Q: Which surface of the target does the binder cover? The target is a toxin from Bdellovibrionota, possibly a single domain of it, and the binder is a nanobody.

Target: MFEWDNKKNEEIKKRHGISFEELEVCIKIDSVIIETPNENRNQNAFLTFLNDYPIIVPFEIRGDNYRLITAWPDRRYKDE

Starting nanobody: QVQLVESGGGLVQPGGSLRLSCAASGFTFILAQMNWYRQVPGQGLEWVTSISISGITGYADSVKGRFTVSRDNPKSTVSLQMNSLKPEDTGVYYCMALDLTGTVTMHWGQGTQVTVSS

The predicted pose of the binder on its target:
Amino acid sequence: MFEWDNKKNEEIKKRHGISFEELEVCIKIDSVIIETPNENRNQNAFLTFLNDYPIIVPFEIRGDNYRLITAWPDRRYKDE
Amino acid sequence: QVQLVESGGGLVQPGGSLRLSCAASGFTFILAQMNWYRQVPGQGLEWVTSISISGITGYADSVKGRFTVSRDNPKSTVSLQMNSLKPEDTGVYYCMALDLTGTVTMHWGQGTQVTVSS
Repeated sequence: MFEWDNKKNEEIKKRHGISFEELEVCIKIDSVIIETPNENRNQNAFLTFLNDYPIIVPFEIRGDNYRLITAWPDRRYKDE
Repeated sequence: QVQLVESGGGLVQPGGSLRLSCAASGFTFILAQMNWYRQVPGQGLEWVTSISISGITGYADSVKGRFTVSRDNPKSTVSLQMNSLKPEDTGVYYCMALDLTGTVTMHWGQGTQVTVSS
């Protein structure tokens, strides 16, 4: 199951116009796990698409759940 | 019953190659993202590579350029070609299916041992 922090969900709605609810649907349609740079270590994320635009969604696995951390549109993955 | 069965592991010298295979059954393979993870001795489970239902791939930085993931949907198999193997690639390699139909479910294989040593 997917889970997230409601405060973070409001942040990404304001910043990017996207929500974790929308991203859950996108990830279920088509997605792949990738590794993105983090300041201290590389981080696993879903690469998914909303209206054909790439969205990066870092996550952590907690038991049987995927905790979605944040999200941003990232043009570097266009045409990937 | 869901099954993921890895094969192709073994002992190989540094610089060598191995090809791992994962045979899947009991779920709708073409609607699952397929993944390889590894458990390195003394470390936790590490993501290695993924391939989406549409064939988009992702690789950990530590294996980019050396490993290639592929899937054969008619045969319900995913493969991992591992080239230029290093001692740090030693570990138990697990196939994992992320089944995105309905509730998201992880299916795990039993693992296959890869040992890279002189």

A: It covers the target's strand from V32 to E35, the loop at D30 and S31, helical K28, and the strand residues F2, F46, F49 and Y66. All three CDRs take part, along with framework W47 and D61. Numbering is sequential along each chain, with no antibody scheme. The structures and outcomes here come from a prediction model, and real binding may differ.

Q: Each step changes the parent sequence, meaning the best nanobody so far. What does I53V/L98Y do?

A: I53 in CDR2 touches the target's D30, and L98 in CDR3 rests against its F46 and Y66. The variant ranks worse. Its placement is too uncertain to read contacts from, but tyrosine may be too bulky beside those aromatic rings.

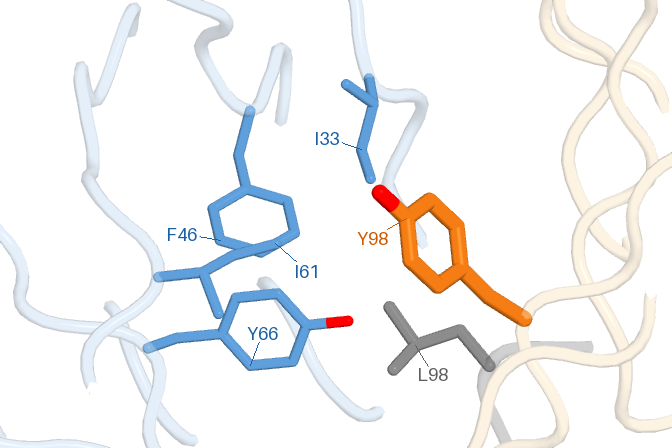
L98Y near target I33, F46, I61 and Y66, with the old side chain gray, the new one orange and the target's residues blue. Here and below, any dashes link polar atoms that lie close in one sampled model; the text counts only contacts that most of the models share.

Q: What about S50R/I51T, both in CDR2?

A: S50 lies against the target's I33, while I51 only grazes its V32. Predicted affinity decreases, and no reliable binding arrangement emerges. A long, charged arginine could be hard to fit against that nonpolar strand.

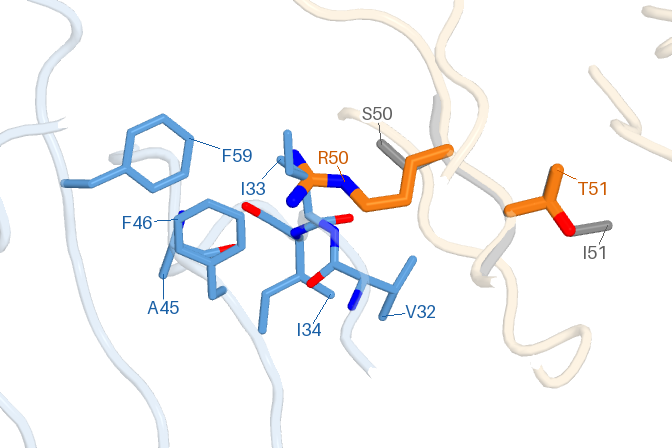
S50R/I51T laid onto the parent's pose, near target V32, I33, I34 and F46.

Q: And S52W/I56Y?

A: Both CDR2 residues touch the target's V32, and I56 also reaches its F49. This pair comes out behind in the prediction, with an uncertain pose. Two large rings may crowd the space around V32.

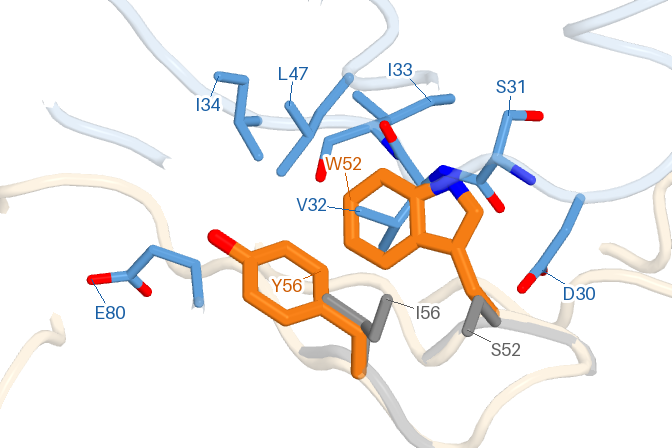
S52W/I56Y laid onto the parent's pose, near target D30 to I34, L47 and E80.

Q: How does S52I/L98Y fare?

A: S52 sits on the target's V32, and L98 on its F46 and Y66. The design ranks worse and cannot be placed with confidence. L98Y has now accompanied two losses, which casts suspicion on it, though branched isoleucine might also fit poorly.

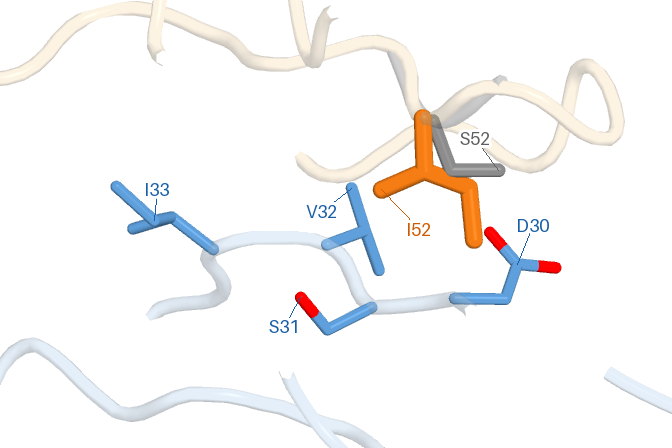
S52I laid onto the parent's pose, near target D30 to I33.

Q: What happens with M96L/V104H in CDR3?

A: M96 brushes the target's Y66, and V104 contacts its F2 and K28. Predicted affinity decreases. The new contacts are unresolved, but histidine's larger, polar ring may suit that spot less well than valine.

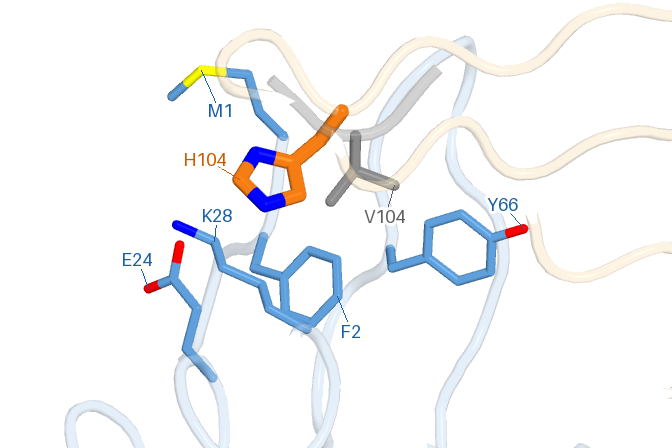
V104H near target M1, F2, E24, K28 and Y66.

Q: What of G58H/Y59L in CDR2?

A: G58 skims the target's V32 to I34, and Y59 makes only slight contact with its E35. The variant falls behind in the prediction, without a dependable pose. Glycine may let the strand approach more closely than histidine allows.

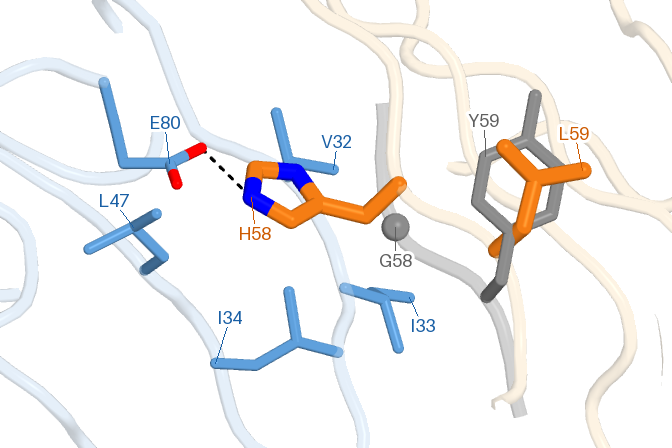
G58H/Y59L near target V32 to I34, L47 and E80.

Q: What does I51V/S52A do?

A: I51 grazes the target's V32, and S52 rests on it. The pair ranks worse, and its position is uncertain. Both side chains shrink, so crowding is an unlikely cause, and the contacts offer no clear explanation.

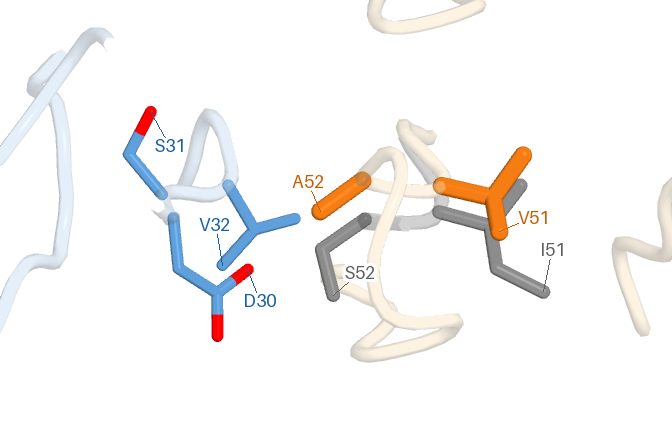
I51V/S52A near target D30, S31 and V32.

Q: And S52I/L100Q?

A: S52 meets the target's V32, while L100 in CDR3 lies along its K28. Predicted affinity decreases, leaving no trustworthy pose. Glutamine may cover the lysine's hydrocarbon stem less well than leucine, but S52I could equally be responsible.

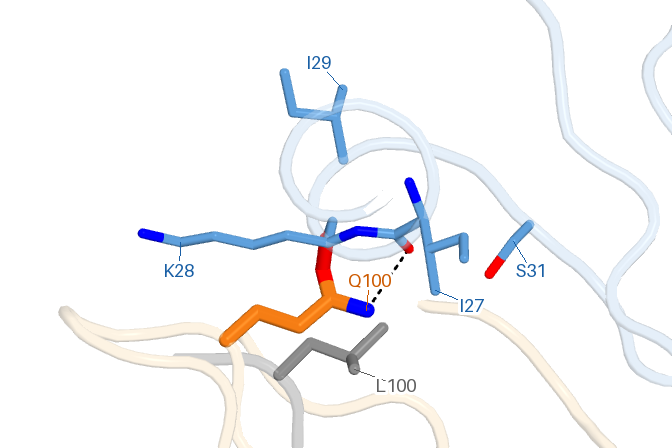
L100Q near target I27, K28, I29 and S31.

Q: How about Q33Y/S50Y?

A: Q33 in CDR1 hydrogen bonds to the target's S31 and the backbone of its S31 and I33, and touches its V32. S50 contacts target I33. The variant comes out behind in the prediction, with its placement in doubt. There may be too little room for paired tyrosines against the strand.

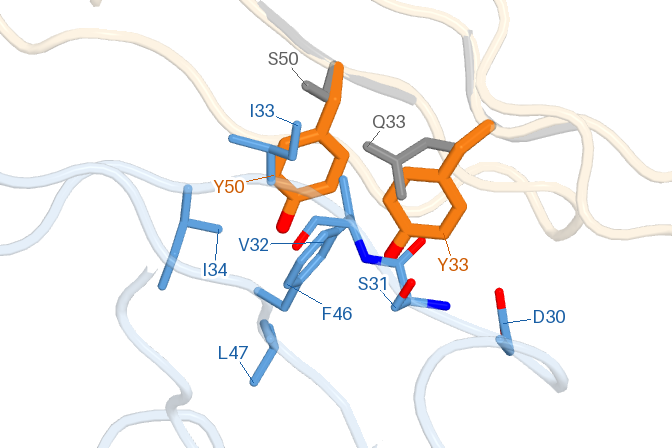
Q33Y/S50Y laid onto the parent's pose, near target D30 to I34, F46 and L47.

Q: What does Q33L/G102P do?

A: Q33 makes those hydrogen bonds to the target's strand and loop, and G102 in CDR3 just brushes its K28. Predicted affinity is essentially unchanged, so the parent sequence stays. L33 gives up the bonds and nestles against target V32, I33 and F46, while P102 still only grazes K28. Nonpolar contact may make up for the lost bonds.

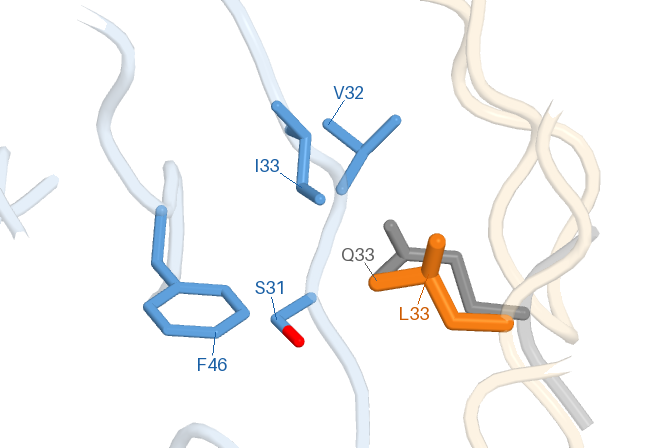
Q33L near target S31, V32, I33 and F46.

Q: And I51P/G102R?

A: I51 and G102 lightly touch the target's V32 and K28, respectively. This design ranks worse and has no reliable pose. Proline could distort the start of CDR2, or arginine could be repelled by K28.

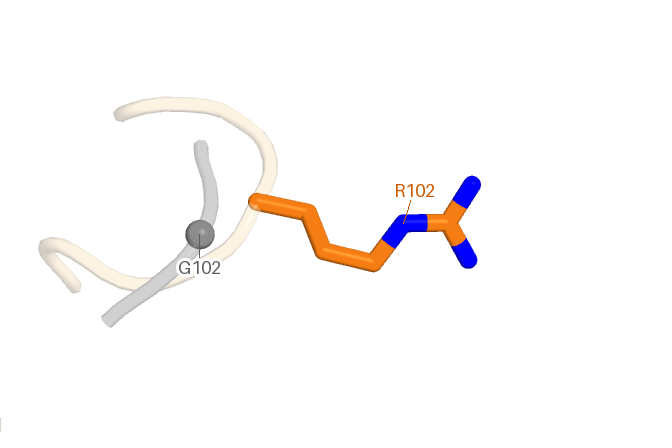
G102R, with no target residue close enough to be drawn.

Q: What happens with S52R/G58L?

A: S52 contacts the target's V32, and G58 skims its V32 to I34. Predicted affinity decreases, and the new contacts cannot be determined. Both losses involving G58 add a side chain there, consistent with a tight approach, though neither isolates it.

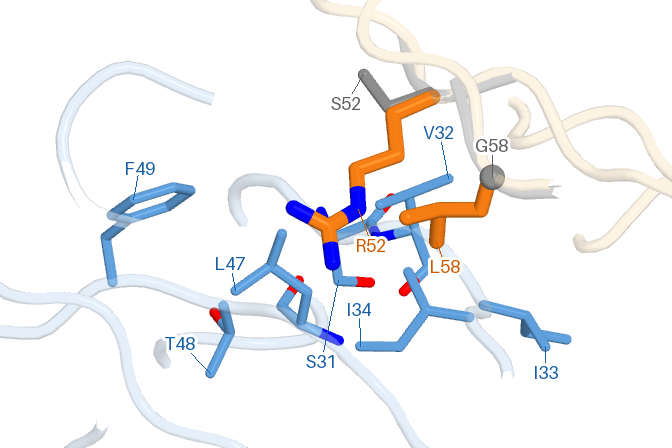
S52R/G58L laid onto the parent's pose, near target S31 to I34 and L47 to F49.

Q: How does I56R/V104A fare?

A: I56 rests on the target's V32 and F49, and V104 on its F2 and K28. The variant comes out ahead in the prediction and becomes the parent sequence. R56 keeps both contacts and adds a hydrogen bond to the backbone of target E80. A104 retains only F2, while binder T103 gains a backbone-to-backbone hydrogen bond with target M1. Arginine seems to offer both a nonpolar stem and a polar tip, and alanine may let CDR3 settle closer; either could explain the gain.

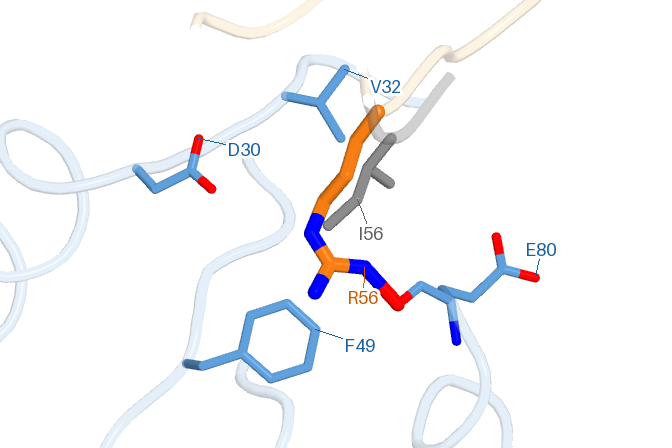
I56R near target D30, V32, F49 and E80.

Q: What does Q33M/M106S do to that parent?

A: Q33 now hydrogen bonds to the target's S31 and touches its V32 and I33. M106 in CDR3 contacts target I61, D64 and Y66. Predicted affinity increases greatly, and both changes carry forward. M33 lies against target S31, V32, I33 and F46, while S106 trades its broader contact for a hydrogen bond to Y66. Flexible methionine may fit the nonpolar patch well, but leucine reaches F46 too with no net gain, so S106 may matter as much.

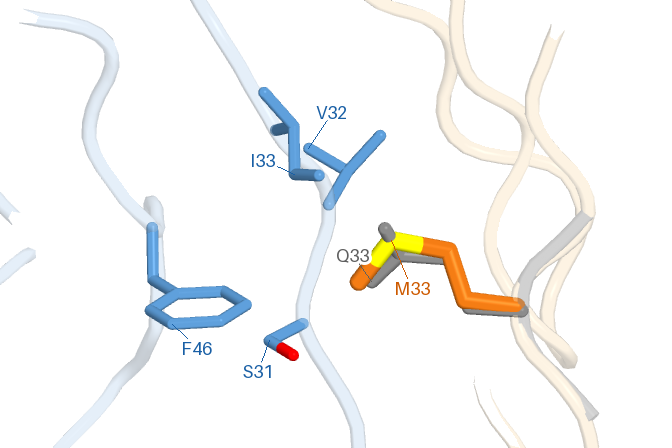
Q33M near target S31, V32, I33 and F46.

Q: And S54K/T101S?

A: S54 in CDR2 hydrogen bonds to the target's D30, while T101 in CDR3 has no steady target contact. The design ranks better and becomes the parent sequence. K54 lies against D30 and forms a salt bridge with it, although binder S52 loses a hydrogen bond to that aspartate. S101 also lacks steady contact, so charge pairing is the likelier reason, though it is not tested alone.

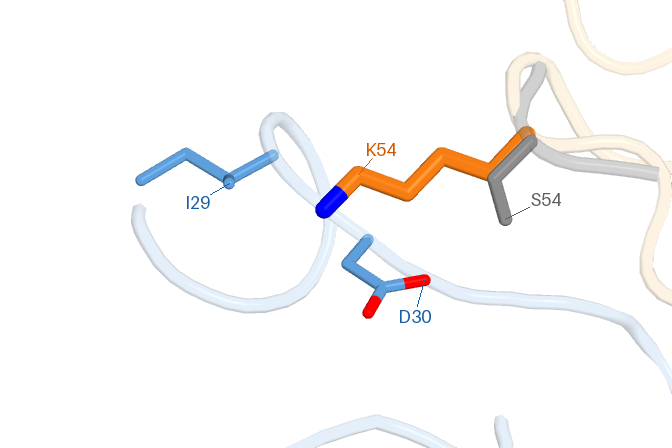
S54K near target I29 and D30.

Q: What about S52M/T103I?

A: S52 rests on the target's V32, and T103 shares a backbone hydrogen bond with its M1. The variant ranks far worse, its pose is uncertain, and it is not kept. Methionine may disturb the fit at V32, or isoleucine may shift CDR3 away from M1. Every replacement of S52, larger or smaller, accompanies a loss, but always with a second change.

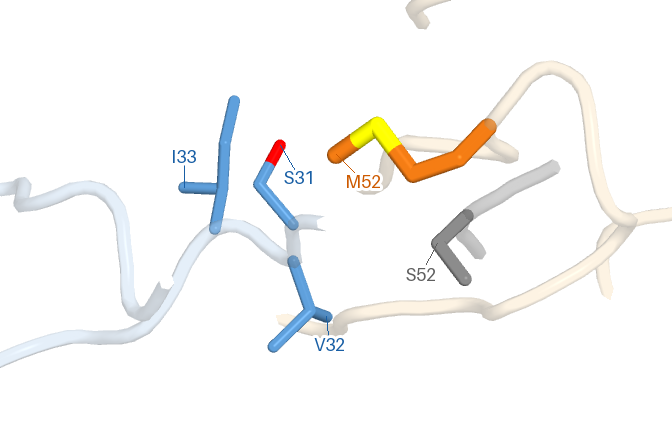
S52M near target S31, V32 and I33.

Q: Which design is best overall?

A: The one carrying Q33M/S54K/I56R/T101S/V104A/M106S. It ranks far better than the start, and its interface is predicted with confidence.

Final nanobody: QVQLVESGGGLVQPGGSLRLSCAASGFTFILAMMNWYRQVPGQGLEWVTSISIKGRTGYADSVKGRFTVSRDNPKSTVSLQMNSLKPEDTGVYYCMALDLSGTATSHWGQGTQVTVSS

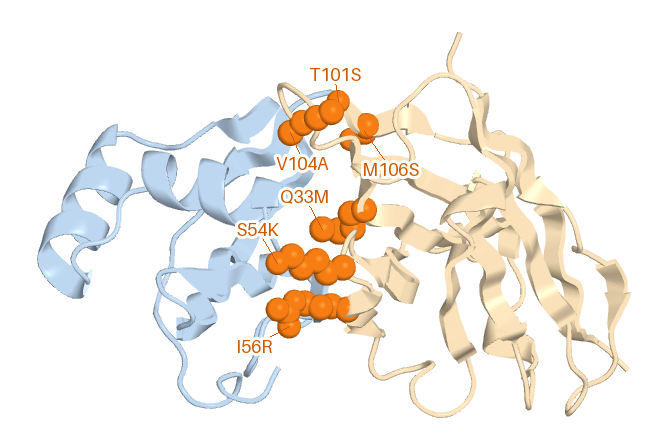
The whole final complex, with the target pale blue, the binder pale orange and the side chains that differ from the start as orange spheres.

Q: What does this target want from a binder?

A: The predictions favor nonpolar cover for the target's V32, I33, I34 and F46, supplied by binder M33 and W47, with L98 against target F46 and Y66 and L100 along target K28. They favor long, positive side chains at binder positions 54 and 56: in the final design both form salt bridges with target D30, and R56 also reaches V32, F49 and the E80 backbone.

In CDR3 they favor small residues, with S106 hydrogen bonding to target Y66 and A104 against target F2. The backbone counts too, as binder T103 and A104 bond to target M1, G102 to target K28, and D61 to target E35.

They favor keeping binder S50, I51, S52 and G58, and avoiding bulky or charged replacements there, as well as new aromatic rings at 33, 56, 98 and 104. Because every step pairs two changes, these preferences for individual positions remain inferences.